Designing an antibody Fv against a charged helical surface of UPF0235 protein AKJ09_03430

The chemical problem at this site is that acidic, basic and nonpolar groups share one surface of helices and loops. A binder has to complement charges of both signs and compensate any polar group it takes out of water. The target is the UPF0235 protein AKJ09_03430 from Myxococcota.

Target sequence: MKLVEKDGAVRIEVHAKPRAKKSRIVGIRGDAVEVSLAAPPVDGAANEELVRTLAKVLDVAKRQIQFVRGEGSRTKLLSVTGLSADEIALKLTRATES

Starting Fv: VH: EVQLQESGAELMKPGASVKISCKATGYTSDHSRLEWIKQRPGHSLEWIGEISLDGDIIYYNEKVKGKVTFTADASSNTAYMQLSSLTSEDSAVYYCARLYGRHSYWGQGTTLTVSS VL: DIELTQSPATLSVTPGDSVSLSCRASQSVEFGVHWYQQKSHESPRLLIKYVSSRLSGIPSRFSGSGSGTDFTLSINSVETEDFGVYFCQQVYKIPPTFGGGTKLDIK

The predicted pose of the binder on its target:
Amino acid sequence: MKLVEKDGAVRIEVHAKPRAKKSRIVGIRGDAVEVSLAAPPVDGAANEELVRTLAKVLDVAKRQIQFVRGEGSRTKLLSVTGLSADEIALKLTRATES
Amino acid sequence: EVQLQESGAELMKPGASVKISCKATGYTSDHSRLEWIKQRPGHSLEWIGEISLDGDIIYYNEKVKGKVTFTADASSNTAYMQLSSLTSEDSAVYYCARLYGRHSYWGQGTTLTVSS
Amino acid sequence: DIELTQSPATLSVTPGDSVSLSCRASQSVEFGVHWYQQKSHESPRLLIKYVSSRLSGIPSRFSGSGSGTDFTLSINSVETEDFGVYFCQQVYKIPPTFGGGTKLDIK
Repeated sequence: MKLVEKDGAVRIEVHAKPRAKKSRIVGIRGDAVEVSLAAPPVDGAANEELVRTLAKVLDVAKRQIQFVRGEGSRTKLLSVTGLSADEIALKLTRATES
Repeated sequence: EVQLQESGAELMKPGASVKISCKATGYTSDHSRLEWIKQRPGHSLEWIGEISLDGDIIYYNEKVKGKVTFTADASSNTAYMQLSSLTSEDSAVYYCARLYGRHSYWGQGTTLTVSS
Repeated sequence: DIELTQSPATLSVTPGDSVSLSCRASQSVEFGVHWYQQKSHESPRLLIKYVSSRLSGIPSRFSGSGSGTDFTLSINSVETEDFGVYFCQQVYKIPPTFGGGTKLDIK
């Protein structure tokens, strides 16, 4: 998992898996975090569910999560404010254990 | 700023059940996470588990499985911890806490006394 | 569960002294260590998260260091309000576990 601190935020590469039964952090694969989403793969729906899922896992407000690029792609780059890279890494790793 | 208000002290008999509450006021959201911490007199702190206020995320310490049940009410921003089949080992102060950003917020503690 | 061992159990000092409190984990917890202070009859207070990140309002005389299995809380020039018990906690694996504490007493 590659976490990049830039401009007061932490950037996270995400691989989205829509049409799942449950939204969760599936695992860490190389530089990216794999996230399953209980949402259809249409724009807006999957992106909203991704932000909701990450906000819950990271214990942050949805507005602290922004897309940097890849909104229309399964491979996305997101930014998170209000947490360090270390905090994010531990929270995501903990979420895969449940 | 967040404030956490716990329910009052409890005096209970062995074998009973009790439900302790923690009401959050101030800046919170439905998925805000609260932790429960146990401290017996003269002992260290023990993590019991955590719950989000929407009830979607729950983690228990394996040692309390079958003893403790967490619930939450998002509409009142209140988390609950129920302890069942009480024994003297459950006599302790129980804290709820929230770590968010560069702040930590603690309830005042709920003293539970279990005696025959 | 990951066991944390704190030493010394008690440390008696005069205000103005500088001290270091030790926390050792039974296995690597990387940087997943927090430090708490608890004064008599009070709720705990988180001082430092993730080894070295002070929380808001925590005086700069508190600092943390270490990685892996060995961690230190340093208090530079102890003040009278610093007496109490200090706990380390690992947050690397569930369940998060606490050390047994170090009591900082006035000499």

The structures and binding effects described here may be plausible, but all are computed rather than measured. Binder residues carry H: or L: for the heavy or light chain, and target residues have no prefix. Numbering runs sequentially along each chain and follows no antibody scheme.

In the starting model, the heavy chain gathers around K56 and the loop beginning at D59, while the light chain lies against the helix bearing E87, L90 and R94. Each candidate is made from the running best and compared with it.

1. H:D56G, in CDR-H2, ranks worse than the starting design. The aspartate forms a salt bridge with K56, and with glycine in its place the complex cannot be modelled reliably. Losing the charge pair is the likely cost, though glycine may also loosen the loop. The starting design remains the running best.

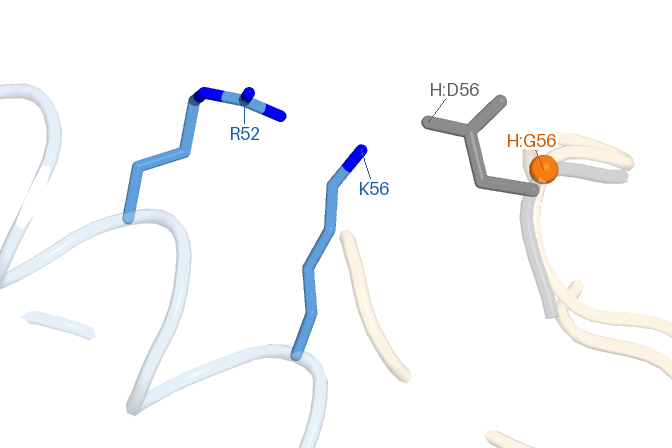
H:D56G laid onto the earlier design's pose, with the old side chain in gray, the new residue in orange and target residues R52 and K56 in blue. Each close-up shows one of several predicted models, with close polar atoms joined by dashes; only those that persist from model to model count as bonds in the text.

2. With H:D54W, also in CDR-H2, computed binding goes down sharply. H:D54 pairs with K56 as well, and the tryptophan candidate has no dependable binding geometry. A bulky, neutral indole is probably a poor replacement for a compact carboxylate beside this lysine, so the aspartate stays.

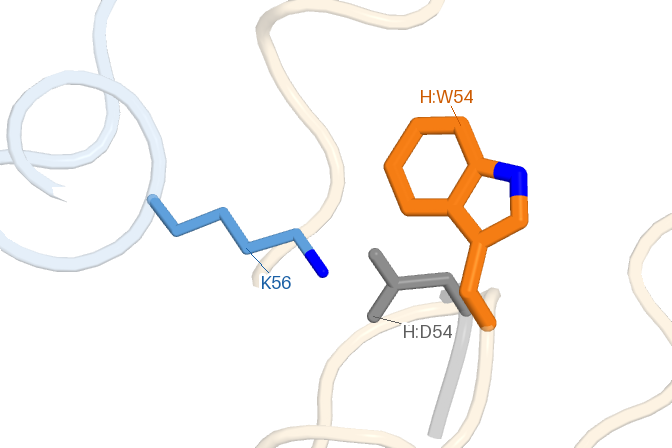
H:D54W superimposed on the earlier design's pose, with target residue K56.

3. H:S32T, in CDR-H1, leaves the ranking essentially unchanged. Serine only grazes D59, and threonine does the same. The substitution keeps a small hydroxyl side chain and adds a methyl group that apparently finds nothing useful to do. It is not carried forward.

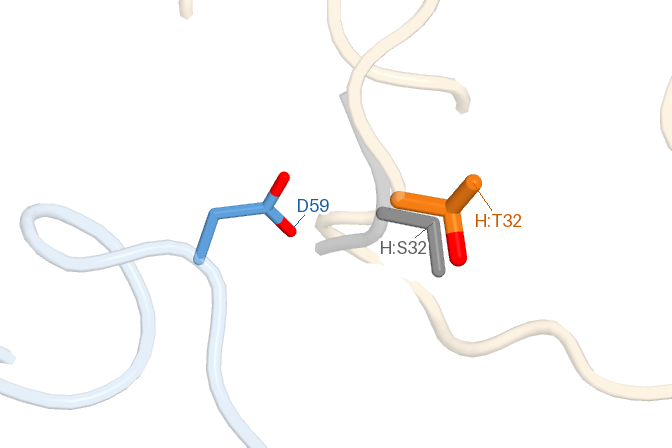
H:S32T and target residue D59.

4. H:Y27I, in CDR-H1, gives a better predicted binder. The tyrosine hydrogen-bonds to R63, whereas isoleucine has no persistent contact with the target, and L:Y50 also loses its packing against L90. These contact changes do not explain the gain. The candidate becomes the running best, so H:I27 is carried forward.

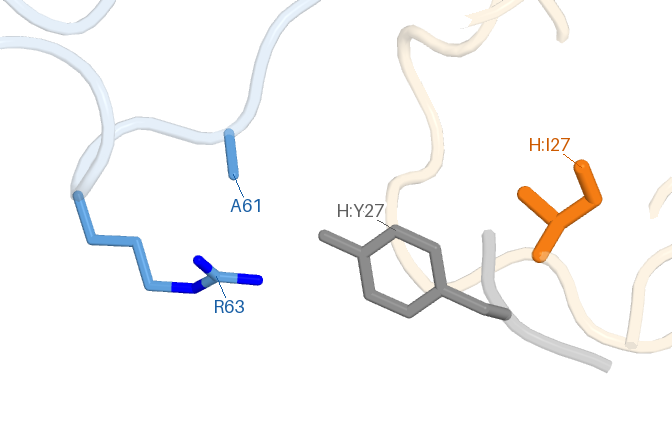
H:Y27I with target residues A61 and R63.

5. H:S32R is strongly disfavored by the calculation. Serine makes only marginal contact with D59, and the arginine candidate cannot be placed on the target with confidence. A positive charge near an aspartate looks attractive on paper, but a position that accepts serine and threonine may lack room for so long a side chain. Serine is retained.

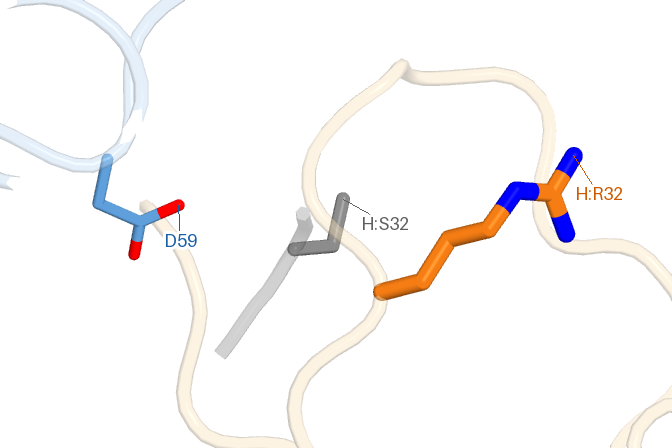
H:S32R shown with target residue D59.

6. H:Y100D, in CDR-H3, ranks about level with the running best. The tyrosine's hydrogen bond to Q64 disappears, and aspartate finds no lasting partner. Elsewhere, the model gains packing of L:Y50 against L90 and a hydrogen bond from the L:V91 backbone to R94. These may offset the loss, or the Q64 bond may simply be worth little. The substitution is not kept.

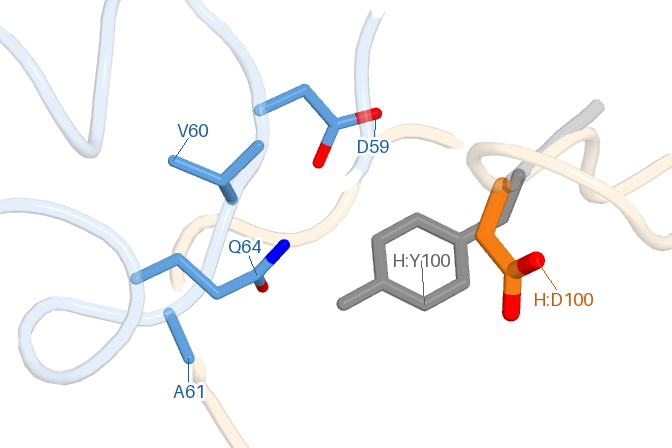
H:Y100D with target residues D59, V60, A61 and Q64.

7. With H:S29Y, in CDR-H1, computed binding goes up by a large margin. Serine has no consistent contact here. Tyrosine lies against D59, V60 and A61, and hydrogen-bonds to both the side chain and the backbone of D59. The gain plausibly comes from reaching a stretch of loop that serine is too short to cover, although this candidate alone cannot separate packing from hydrogen bonding. H:Y29 joins H:I27 in the running best.

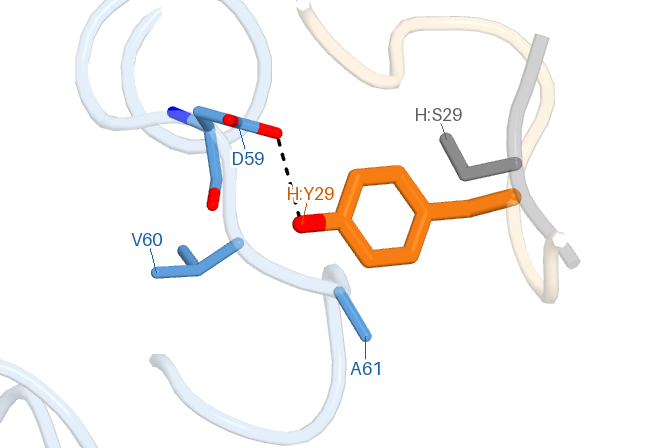
H:S29Y with target loop residues D59, V60 and A61.

8. H:S32R, now made in the presence of H:Y29, again ranks far worse. Serine still just brushes D59, and arginine again leaves the binding mode uncertain. The same result in both backgrounds suggests a problem local to H:32, such as crowding or distortion of CDR-H1. The running best is unchanged.

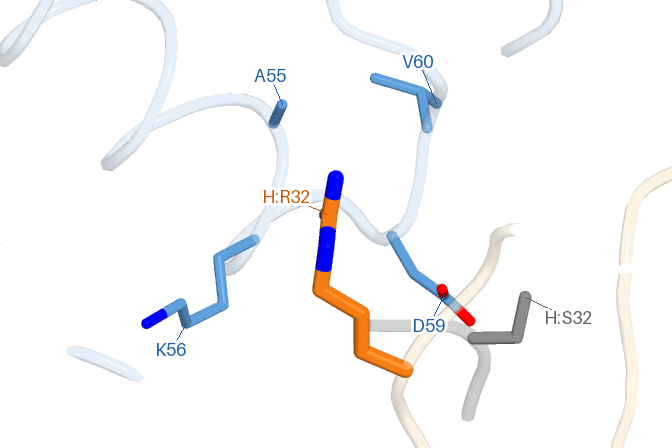
H:S32R with target residues A55, K56, D59 and V60.

9. H:R33Y, in CDR-H1, is expected to reduce affinity greatly. The arginine hydrogen-bonds to the backbone of K56 and V57 and rests against D59, to which its own backbone also makes a hydrogen bond. No trustworthy arrangement emerges for tyrosine. K56 and V57 lie near the end of a helix, where exposed carbonyls suit a positively charged donor, and a phenol probably cannot reproduce that fit. Arginine stays.

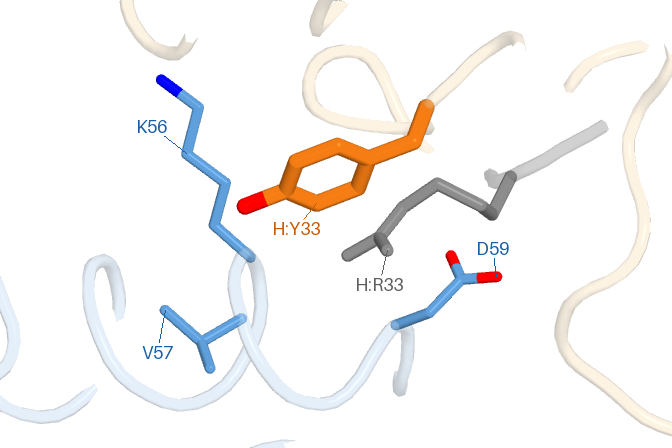
H:R33Y with target residues K56, V57 and D59.

10. H:Y100L makes no appreciable difference to computed binding. Leucine gives up the hydrogen bond to Q64 and only skims D59. Since aspartate and leucine each replace tyrosine at little cost, neither the aromatic ring nor its bond to Q64 seems important. The running best keeps its tyrosine.

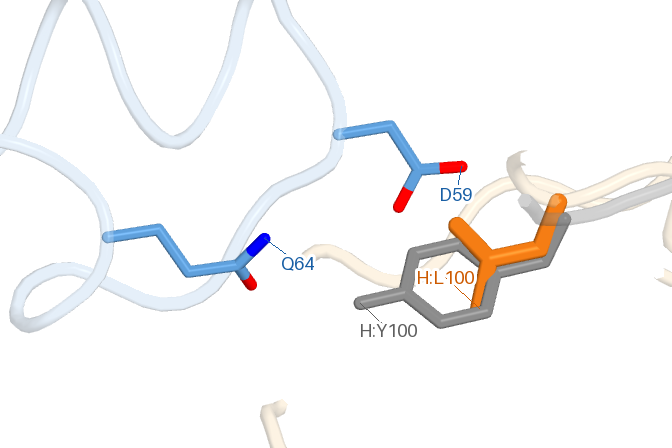
H:Y100L with target residues D59 and Q64.

11. H:Y29F is neither favored nor disfavored by the calculation. Phenylalanine preserves the packing against D59, V60 and A61 but loses the hydrogen bonds to D59. This is an informative comparison because only the hydroxyl is removed, and it points to packing as the main benefit at H:29. Hydrogen bonds at an interface often do little more than replace those made to water. H:Y29 is retained.

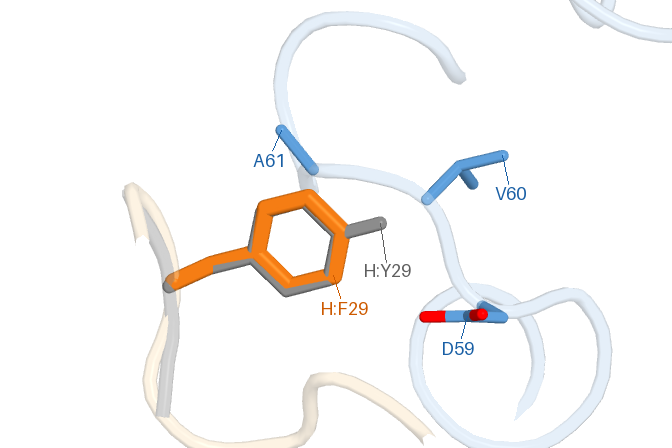
H:Y29F with target residues D59, V60 and A61.

12. H:D54P yields a much poorer predicted binder. The salt bridge to K56 is lost, and proline makes no stable contact in return. Proline could also strain CDR-H2, but it shares the loss of the carboxylate with the very different tryptophan, which makes charge the simplest explanation for both results. The candidate is dropped.

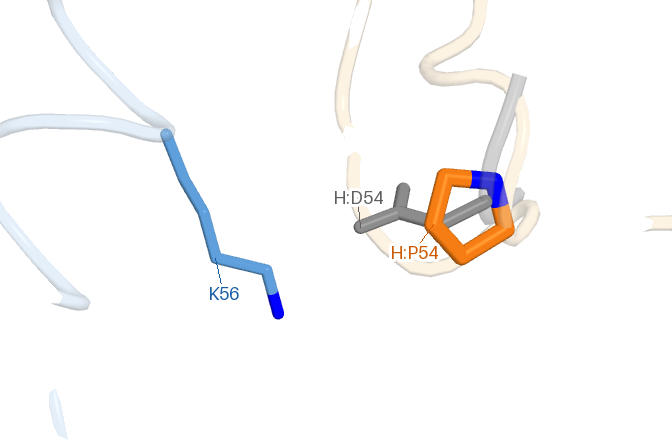
H:D54P and target residue K56.

13. Computed binding falls steeply with H:R98V, in CDR-H3. The arginine forms a salt bridge with D59, while the valine candidate has no well-defined placement on the target. A short, neutral side chain presumably leaves D59 without its partner in a region that the binder shields from water. H:R98 remains in place.

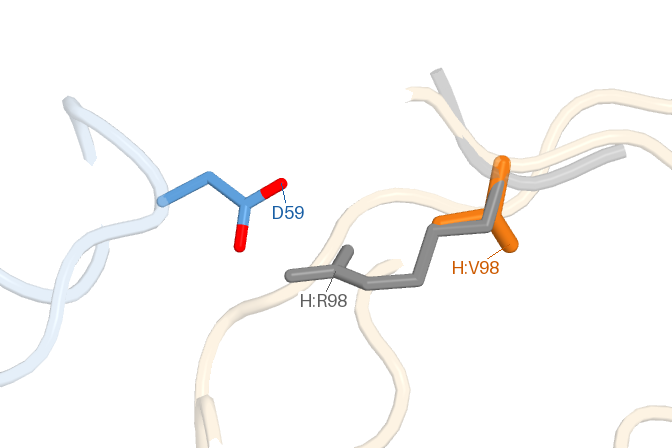
H:R98V overlaid on the earlier design's pose, with target residue D59.

14. H:Y29K ranks far below the running best. Tyrosine covers D59, V60 and A61, and the lysine model is too uncertain to assign contacts. Although lysine could in principle pair with D59, that aspartate already has H:R98 as a partner. A flexible, charged side chain is also likely to be a poor cover for nonpolar V60 and A61. Tyrosine stays.

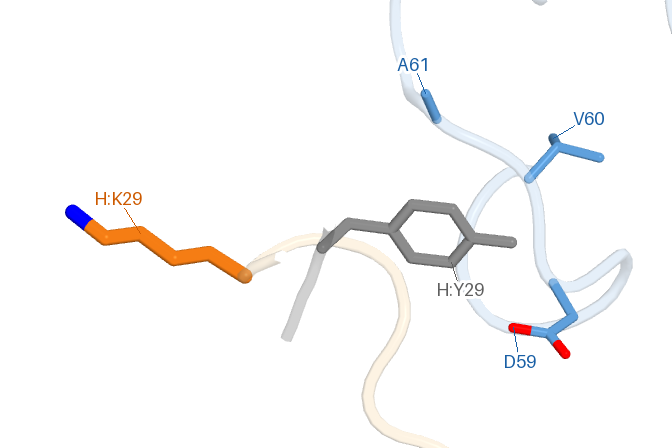
H:Y29K with target residues D59, V60 and A61.

15. The calculation heavily disfavors H:H31D, in CDR-H1. Histidine hydrogen-bonds to the backbone of A55 and V60 and sits against A55 and K56, whereas aspartate produces no convincing complex. A carboxylate cannot donate a hydrogen bond to a backbone carbonyl, offers less packing surface than a ring and may be repelled by D59. Any of these could contribute, and the substitution is discarded.

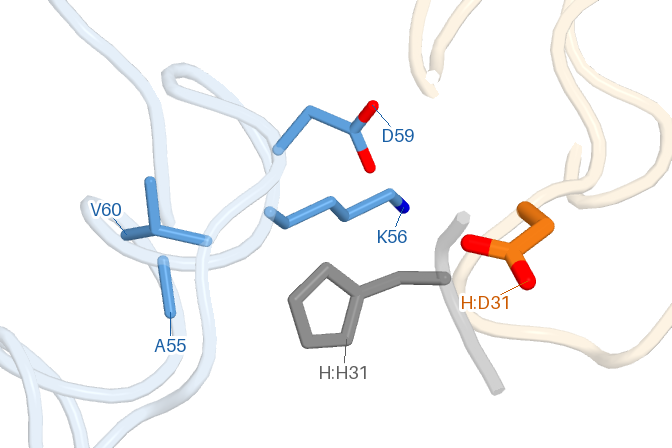
H:H31D with target residues A55, K56, D59 and V60.

16. H:Y100T is expected to enhance affinity. In place of the tyrosine's bond to Q64, threonine hydrogen-bonds to D59 and packs against it, and the backbone of neighboring H:G101 gains a hydrogen bond to E87. A short, neutral donor seems to suit this spot: leucine has no hydroxyl, aspartate carries the same charge as D59, and tyrosine holds its hydroxyl much farther out. H:T100 is carried into the new running best.

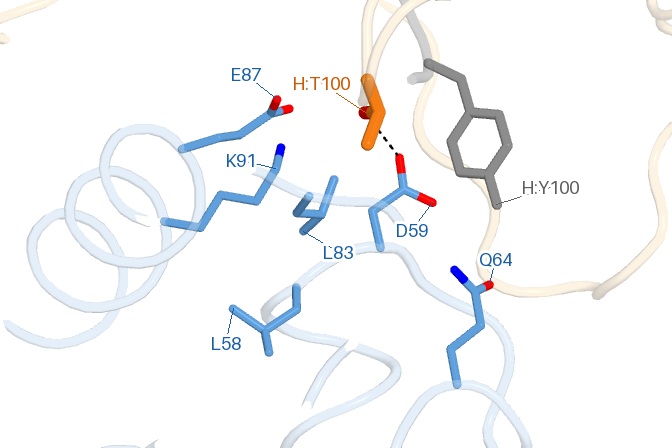
H:Y100T with target residues L58, D59, Q64, L83, E87 and K91.

17. H:H31Y ranks about the same as the running best. Tyrosine keeps the histidine's packing against A55 and K56 and its bond to the V60 backbone. It loses the bond to the A55 backbone but adds packing against V60, while H:Y29 gains a hydrogen bond to the V60 backbone. Set beside the aspartate result, this suggests that either ring with a donor group can serve here. Histidine is retained.

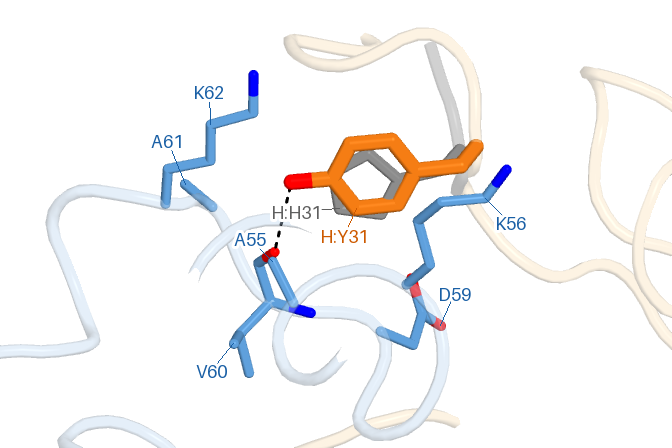
H:H31Y with target residues A55, K56, D59, V60, A61 and K62.

18. With H:Y29L, computed binding holds roughly steady. Leucine gives up the tyrosine's contacts with D59 but still lies against V60 and A61. Aromaticity therefore appears dispensable. Tyrosine, phenylalanine and leucine all offer a sizeable uncharged surface to this patch, while serine is too small and lysine brings a charge. The running best is unchanged.

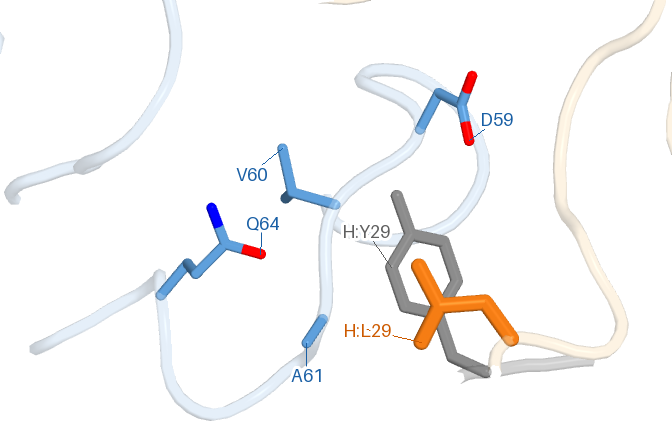
H:Y29L with target residues D59, V60, A61 and Q64.

The overall best is candidate 16, which combines H:Y27I, H:S29Y and H:Y100T. It ranks far better than the starting design, and its interface is predicted with confidence.

Final Fv: VH: EVQLQESGAELMKPGASVKISCKATGITYDHSRLEWIKQRPGHSLEWIGEISLDGDIIYYNEKVKGKVTFTADASSNTAYMQLSSLTSEDSAVYYCARLTGRHSYWGQGTTLTVSS VL: DIELTQSPATLSVTPGDSVSLSCRASQSVEFGVHWYQQKSHESPRLLIKYVSSRLSGIPSRFSGSGSGTDFTLSINSVETEDFGVYFCQQVYKIPPTFGGGTKLDIK

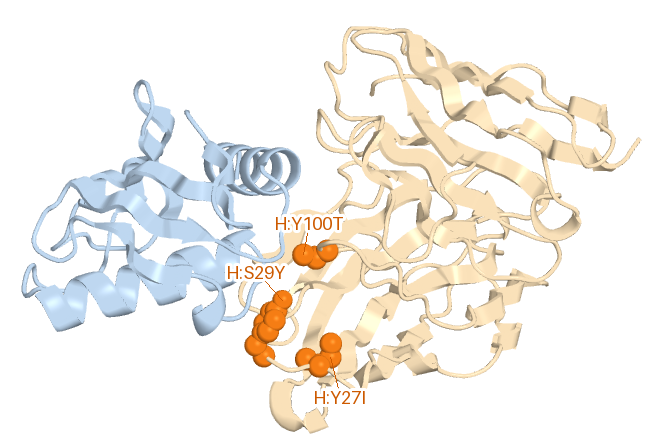
The whole final complex, with the target in pale blue, the binder in pale orange and the side chains changed by H:Y27I, H:S29Y and H:Y100T as orange spheres.

So what does this target want from a binder? The predictions favor one that surrounds K56 and the loop from D59 to A61 with matched chemistry. That means aspartates at H:54 and H:56 for K56, arginine at H:98 for D59, and arginine at H:33 for the backbone at the helix end. They also favor a large uncharged side chain at H:29 over V60 and A61, histidine or tyrosine at H:31, and threonine at H:100 as a short donor to D59. Isoleucine is preferred to tyrosine at H:27, for reasons the contacts do not reveal.

On the other helix, the final model pairs L:K49 with E87 and places L:Y50 against D86, E87 and L90. L:V91 touches L90 and bonds to R94 through its backbone, and L:I94 rests against R94. No candidate alters the light chain, so its side-chain preferences are untested.

The calculations argue against removing the salt bridges to K56 or D59, exchanging H:R33 for tyrosine, or putting aspartate at H:31. They also disfavor adding a positive charge merely because D59 is nearby: H:29 does best large and neutral, and H:32 is best kept small.